Tuning a minibinder against an HK97 gp10 family phage protein

The starting design is a helical minibinder of 83 residues that sits against an HK97 gp10 family phage protein, using mainly its second and third helices and the loop that follows them. Everything said here about structures and binding comes from computed predictions, not measurements.

Target sequence: MIKVEKTADTLFRGIDNMMAGAKEDYIKMSTVGGKELSGYSKEQVDGWDDKIKVKAGQKYIKIVHDTGVFAFVNIHDNAKFKKGDIFKAAGYNKPALNSARGNVLEGNYYIQWQGPLYMDSQRRLRG

Starting binder sequence: MSEKELKKLEKKAKKFLKKLKKKKTKKAKHKLIRENKEMLFAYFDELNKRGKISDDAVIKIAAAILSSEKRDQLEGIMEKILQ

Here is the predicted structure of the unmutated complex.
């Protein structure tokens, strides 16, 4: 996993920071033990940015990577969540609203190449 | 940011657009966009903060920078804003 430390002034810049962190995590995982990128992993890194799709709805921005939902990002403050809060997917069009997994504007959250951290991992890091 | 910093970013954005128009393939255009994301975000976010472009315009620009499906739209959007 990679810690995204940067703050951002806008949602889309925060999303760019998040996806750069995910790409960095993929590179880190693929180069464990000093192994160089080659074959499949090199193709994934070279094509990483071309697989990112960003779809803004009224409440959430959906980030798709390749064919799967990477995350949802909250557009507006509401009673429970803040603008910029990051959610895992509960379905292709439905965020998991049990808790935020970070905030793209605030930074200082962990990200994996597959998506935001699970609740148990997030709780451990807060601990 | 200062007016001096904004003028420098504007020169960079105009130079970027000239280079983008000269690229002959989508692959080359997309590479140039990726290489210049930080400058583009910095410039257009500042224009929006100063009220010089609408929220809708900066959202379309940001989507064109980040989303592979919308990246081909960036050139046209920038032409309208920088003319």
């Amino acid at each position: 996993m990679i810690k995204v430390e940067k703050t951002a002034d806008t949602l889309f810049r925060g999303i760019d920071n998040m996806m750069a962190g995910a790409k960095e995590d993929y590179i880190k995982m693929s180069t464990v033990g000093g192994k160089e990128l080659s074959g499949y992993s090199k193709e994934q890194v070279d094509g990483w940015d071309d697989k990112i799709k960003v779809k803004a709805g009224q409440k959430y921005i959906k980030i798709v990577h390749d064919t799967g939902v990477f995350a949802f990002v909250n557009i507006h403050d509401n009673a429970k969540f803040k603008k910029g809060d990051i959610f895992k997917a509960a379905g292709y069009n439905k965020p998991a609203l049990n808790s935020a997994r970070g905030n793209v504007l605030e930074g200082n959250y962990y990200i994996q190449w597959q998506g935001p951290l699970y609740m148990d991992s997030q709780r451990r890091l807060r601990g | 940011m200062s007016e001096k910093e904004l003028k420098k970013l504007e020169k960079k954005a105009k130079k970027f657009l000239k280079k983008l128009k000269k690229k002959k393939t989508k692959k080359a255009k997309h590479k140039l966009i990726r290489e210049n994301k930080e400058m583009l975000f910095a410039y257009f976010d500042e224009l929006n903060k100063r009220g010089k472009i609408s929220d809708d315009a900066v959202i379309k620009i940001a989507a064109a920078i980040l989303s592979s499906e919308k990246r081909d739209q960036l050139e046209g959007i920038m032409e309208k804003i920088l003319q």

The binder's second and third helices meet a target helix carrying Phe12, Arg13, Ile15 and Asp16. The binder's loop runs along the target strand from Ile52 to Val54, while the binder's Arg34 and Arg71 reach an acidic patch formed by the target's Asp49 and Asp50. Every mutation is in the binder, and each mutant is built on and compared with the running best, initially the starting design.

F41L changes a phenylalanine in the second helix that rests against the target's Phe12, Arg13 and Asp16. Before it goes on an order sheet, does it hurt binding? Yes, predicted binding suffers badly. Leu41 keeps only the contact with target Arg13, and binder Leu66 loses touch with target Ile15. Leucine is hydrophobic too, but it probably cannot cover the surface that the broad ring does.

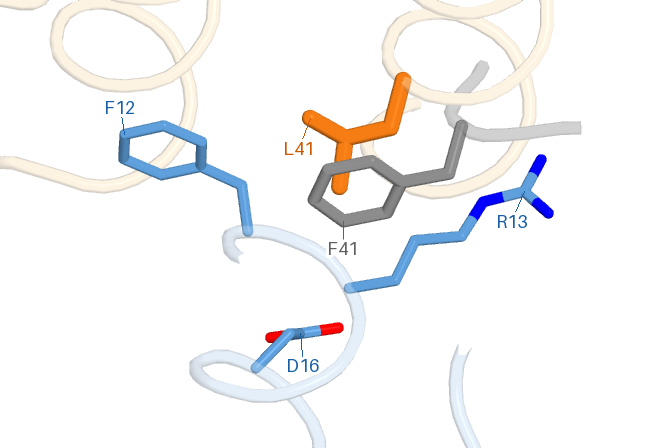
F41L is shown with the old side chain in gray, the new one in orange and the target's Phe12, Arg13 and Asp16 in blue. Here and below, any dashes link polar atoms that lie close in one sampled model; a bond that most other predictions lack is treated as absent in the text.

I59T replaces an isoleucine in the third helix that touches the target's Phe12. Compared with the running best, has binding improved? Yes, predicted binding has improved, and this mutant becomes the running best. Thr59 still touches target Phe12, while the salt bridge from binder Lys49 to target Asp9 disappears. These contacts do not explain the gain.

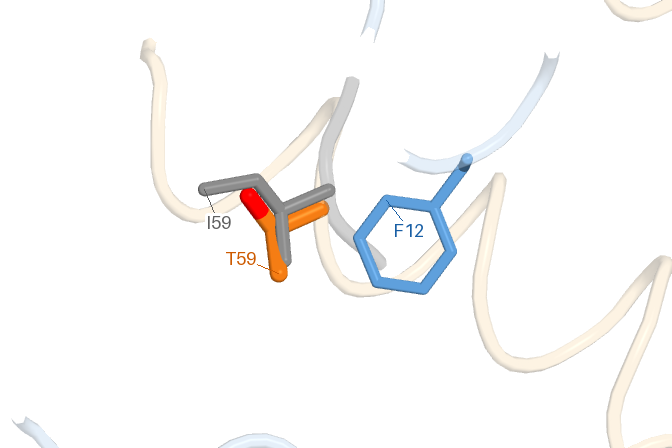
I59T is shown beside the target's Phe12.

S67F alters a loop serine that lies against the target's Lys53 and Val54 and hydrogen-bonds to the latter's backbone. Would this mutant be preferred for engaging the target? No, the running best is predicted to bind far better. The mutant cannot be placed reliably on the target. Phenylalanine has no hydroxyl for that hydrogen bond, and it may also crowd the strand.

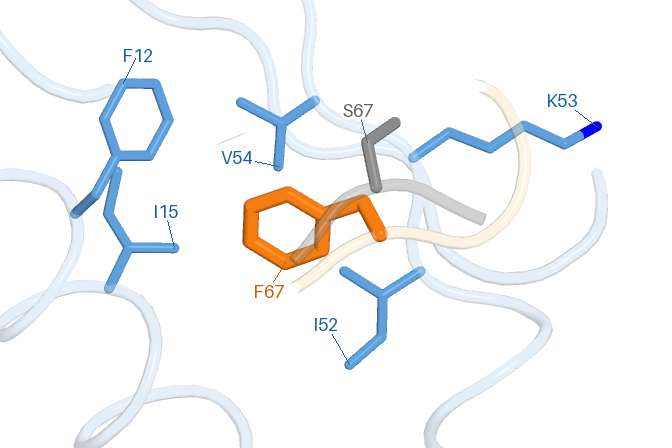
S67F is shown with the target's Phe12, Ile15, Ile52, Lys53 and Val54.

D45L+E69K changes a second-helix aspartate that forms a salt bridge with target Arg13 in the running best, and a loop glutamate that leans on target Lys53. Is binding preserved, improved or reduced? It is sharply reduced in the prediction, and no dependable bound arrangement emerges. Losing the salt bridge or putting a positive charge beside a lysine could each be responsible.

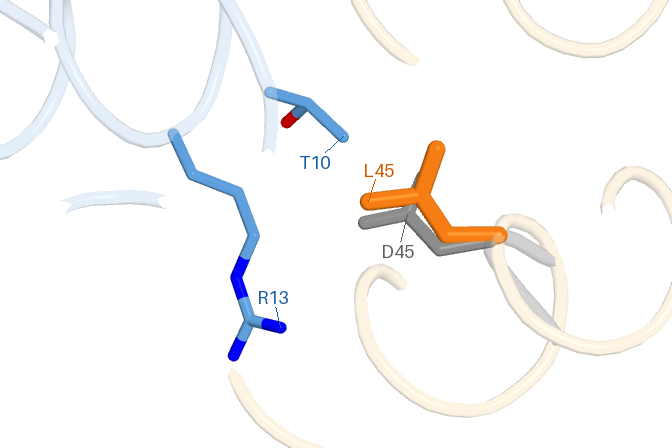
D45L is shown near the target's Thr10 and Arg13, with the mutant laid onto the earlier design's pose.

In the running best, binder Phe41 contacts the target's Arg13 and Asp16, and binder Asp45 pairs with that same arginine. What's the verdict on F41S+D45E? Unfavorable, with much weaker predicted binding. Ser41 only grazes target Arg13, although Glu45 keeps the salt bridge. Binder Glu38 loses its own bridge to that arginine, and binder Glu69 gains one to target Lys55. Given F41L, the missing ring is a likely cause, but the two mutations are not separated here.

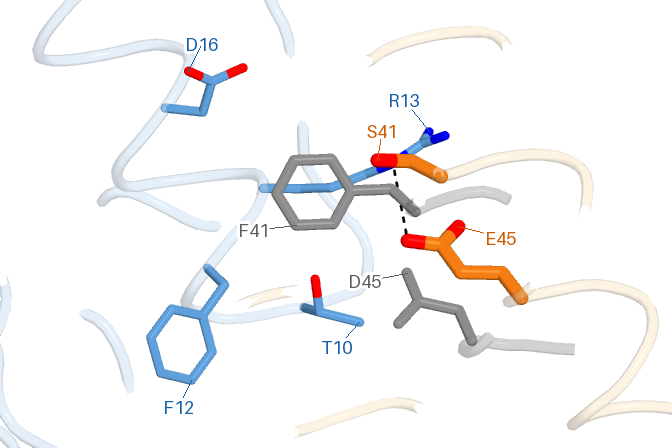
F41S+D45E is shown with the target's Thr10, Phe12, Arg13 and Asp16.

L66Y replaces a third-helix leucine nestled against the target's Phe12, Ile15 and Asp16. Does it hurt binding? Yes, modelled binding suffers greatly, and the binder's position becomes uncertain. This largely hydrophobic spot probably suits leucine's shape better than a long, rigid ring with a polar tip.

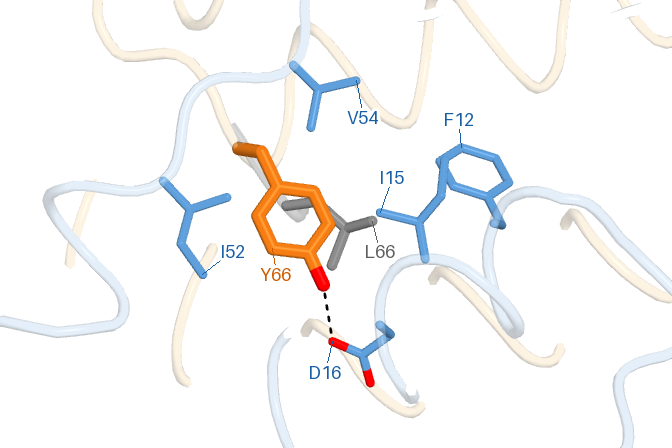
L66Y is shown among the target's Phe12, Ile15, Asp16, Ile52 and Val54.

L66Y+E69Y changes that same leucine along with the glutamate beside target Lys53. Does this pair improve on the running best? No, predicted binding declines steeply, with no trustworthy placement on the target. L66Y alone is enough to do this, so the mutant says little about Tyr69 except that it offers no rescue.

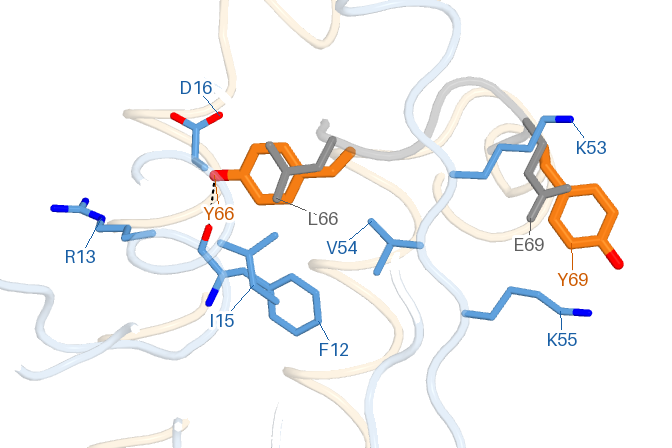
L66Y+E69Y is shown with target residues including Phe12, Ile15, Asp16 and Lys53.

S67V exchanges the serine that hydrogen-bonds to the backbone of target Val54 for valine. Would it be preferred over the running best? No, the running best is expected to bind much better. The mutant has no well-defined pose. Valine is far smaller than phenylalanine, so the lost hydroxyl or a very tight space may underlie both results.

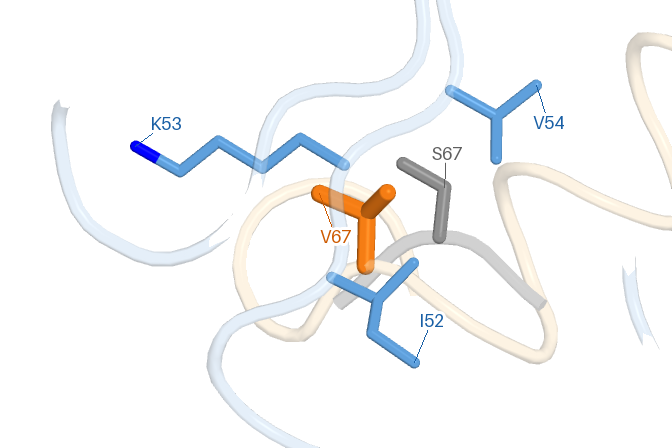
S67V is shown beside the target's Ile52, Lys53 and Val54.

E38D shortens a second-helix glutamate that forms a salt bridge with target Arg13. Is binding preserved, improved or reduced? Predicted binding is roughly preserved, and the running best stays as it is. Asp38 loses the bridge and sits near the like charge of target Asp16. The bridge seems dispensable, perhaps because binder Asp45 also pairs with that arginine.

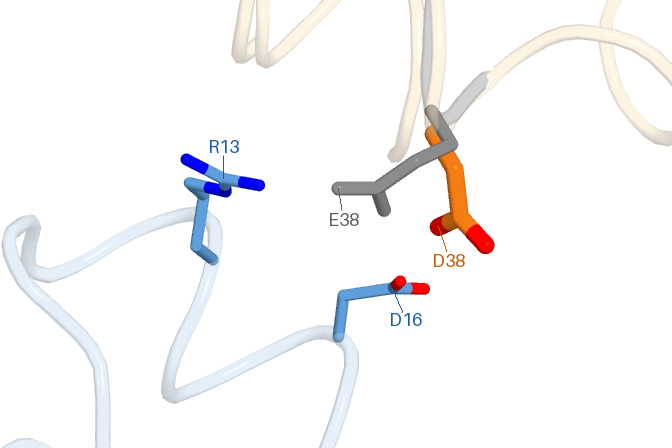
E38D is shown with the target's Arg13 and Asp16.

S67N puts an amide in place of the serine lying along target Lys53 and Val54. What's the verdict? Strongly unfavorable for predicted binding, with no reliable docking. Asparagine can form hydrogen bonds, so polarity alone appears insufficient. The site probably needs serine's combination of small size and a hydroxyl close to the main chain.

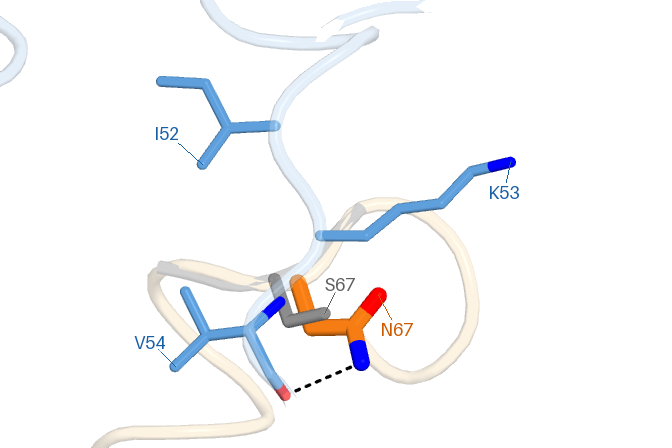
S67N is shown beside the target's Ile52, Lys53 and Val54.

A62S+E69D changes a third-helix alanine touching target Phe12 and the loop glutamate touching target Lys53. Before this pair is ordered, does it hurt binding? No, it is actually predicted to help, and both mutations join I59T in the running best. Ser62 and Asp69 keep the same partners. Binder Asp45 now touches and hydrogen-bonds to target Thr10, and binder Ala63 reaches target Phe12. The binder may settle more snugly, though neither mutation can be credited alone.

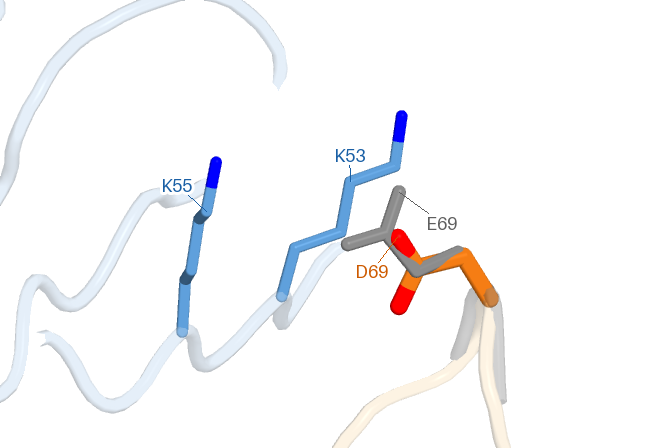
E69D is shown with the target's Lys53 and Lys55.

K37M+F41D replaces a second-helix lysine paired with target Asp16 and the ring covering target Phe12, Arg13 and Asp16. Has binding improved over the running best? No, computed binding has declined severely, and the complex has no dependable arrangement. The pair removes a positive charge and a ring while adding an acid near the target's aspartate, and any of these could contribute.

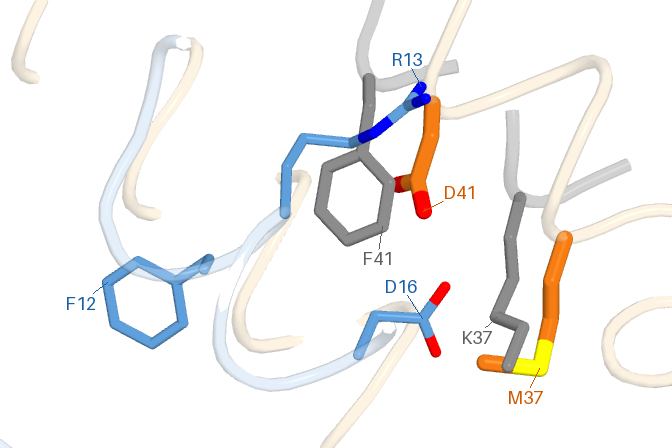
K37M+F41D is shown with the target's Phe12, Arg13 and Asp16.

D45R reverses the charge of the aspartate that hydrogen-bonds to target Thr10 and pairs with target Arg13. Would this mutant be preferred? No, the running best is predicted to bind better. Arg45 touches the target's Asp9 and Thr10 and forms a salt bridge with the former, but loses the hydrogen bond and lies near the positive target Arg13. Binder Ala63 also leaves target Phe12. The new bridge apparently does not repay these costs.

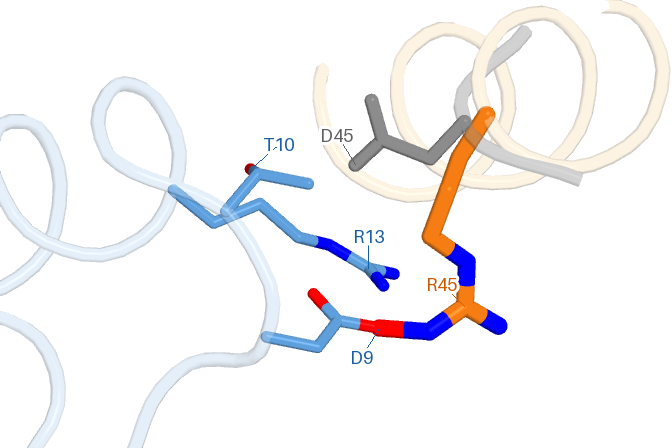
D45R is shown with the target's Asp9, Thr10 and Arg13.

S68D alters a loop serine that touches target Asp50 and hydrogen-bonds to the backbone of target Asp50 and Ile52. Is binding preserved, improved or reduced? It is greatly reduced in the model. The bond between the binder's main chain and that of target Ile52 survives, but the side-chain hydrogen bonds vanish and Asp68 presses against target Asp50. Binder Glu38 also loses its bridge to target Arg13. Repulsion between the aspartates probably compounds the loss of the hydroxyl.

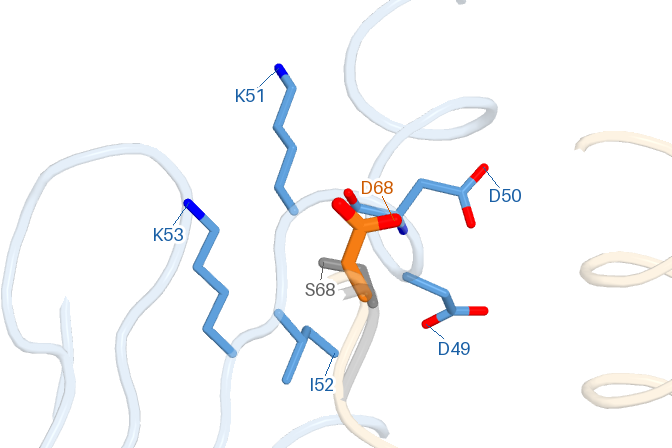
S68D is shown with the target's Asp49, Asp50, Lys51, Ile52 and Lys53.

D45S puts a small, neutral residue in place of the aspartate engaging target Thr10 and Arg13. What's the verdict? Unfavorable, with weaker predicted binding. Ser45 merely brushes the target's Asp9 and Thr10, although binder Leu66 gains a contact with target Val54. Serine seems to lack the reach and charge to serve both of aspartate's partners.

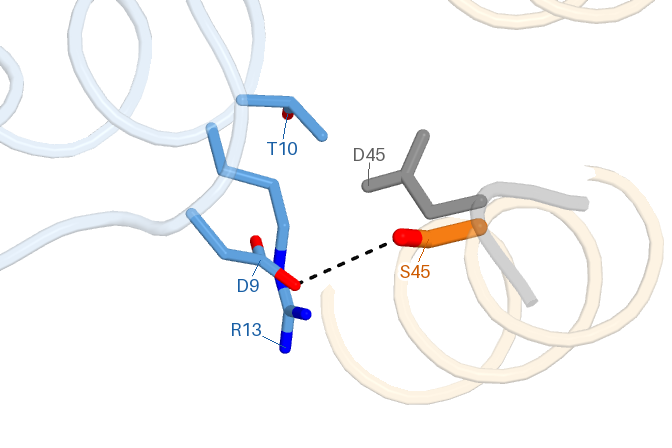
D45S is shown with the target's Asp9, Thr10 and Arg13.

A63I enlarges a third-helix alanine that contacts target Phe12. Does it hurt binding? No, it helps in the prediction, and it is carried into the running best. Ile63 still contacts target Phe12, while binder Lys70 loses a hydrogen bond to the backbone of target Val54. The larger hydrophobic side chain plausibly fills the space beside the ring more completely.

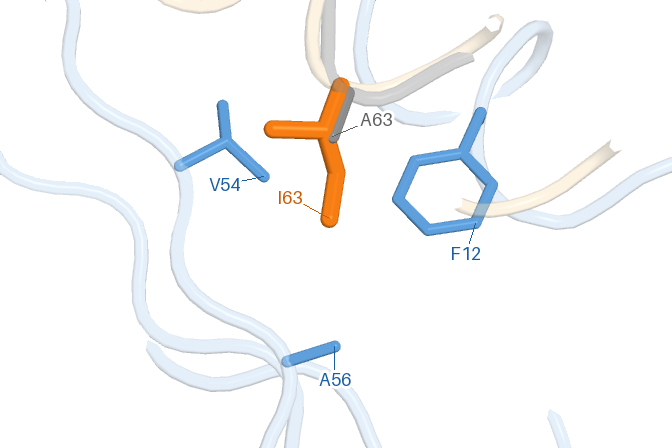
A63I is shown with the target's Phe12, Val54 and Ala56.

F41V puts a short, branched side chain in place of the ring spanning target Phe12, Arg13 and Asp16. Is binding better than in the running best? No, predicted binding falls a long way. Val41 touches only target Arg13, and binder Asp45 loses its salt bridge to that residue. As with leucine, a smaller hydrophobic group seems unable to stand in for the ring.

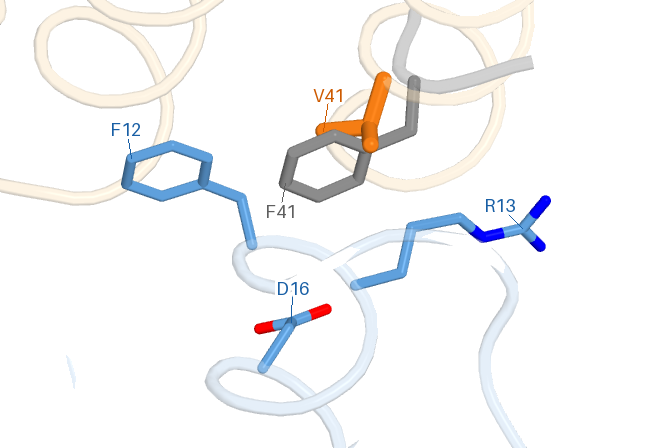
F41V is shown with the target's Phe12, Arg13 and Asp16.

D45Y+L66F replaces the aspartate bonded to target Thr10 and Arg13 and the leucine against target Phe12, Ile15 and Asp16. Would this mutant be preferred for engaging the target? No, the running best is predicted to bind far better. Tyr45 touches target Thr10 but makes neither polar bond. Phe66 contacts the target's Ile15, Asp16, Met19, Ile52 and Val54, yet misses its Phe12. Binder Lys37 and Phe41 no longer rest on target Asp16, and binder Thr59 leaves target Phe12. The added rings may push the helices out of position, though their separate effects are unknown.

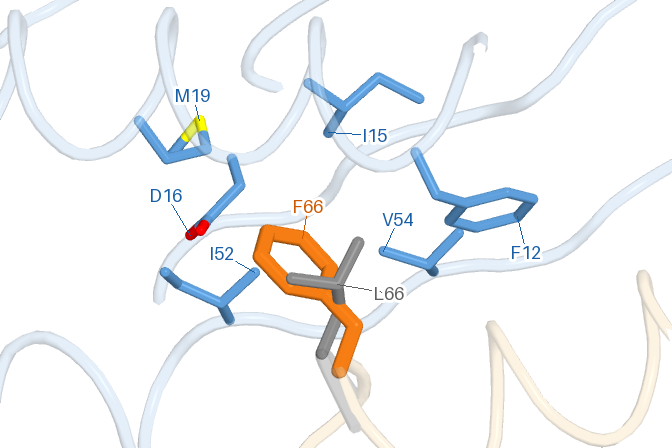
L66F is shown among the target's Phe12, Ile15, Asp16, Met19, Ile52 and Val54.

The best design overall carries I59T+A62S+A63I+E69D. It is predicted to bind far better than the starting design, and its interface is modelled with confidence.

Final binder sequence: MSEKELKKLEKKAKKFLKKLKKKKTKKAKHKLIRENKEMLFAYFDELNKRGKISDDAVTKISIAILSSDKRDQLEGIMEKILQ

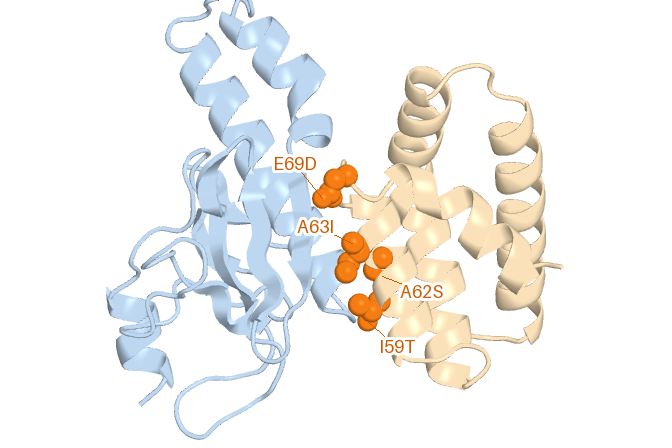
The whole final complex is shown with the target in pale blue, the binder in pale orange and the side chains that differ from the start as orange spheres.

Against this target, the predictions favor a binder that closely surrounds the target's Phe12, with phenylalanine at binder position 41, leucine at 66 and isoleucine at 63. The small polar Thr59 and Ser62 fit beside them. Along the target strand and the neighboring target Asp50, the predictions favor serines at binder positions 67 and 68, whose hydroxyls bond to the target's backbone.

Among charged residues, they favor binder Asp45, which serves both target Thr10 and Arg13. Binder Asp69 fits beside target Lys53, though its benefit is seen only together with Ser62. The best design also keeps salt bridges from binder Lys37 to target Asp16 and from binder Arg34 and Arg71 to target Asp50, none of them tested alone. The predictions argue against shrinking binder position 41, placing an aromatic ring at 66, enlarging 67, putting an acid at 68, or removing or reversing the negative charge at 45.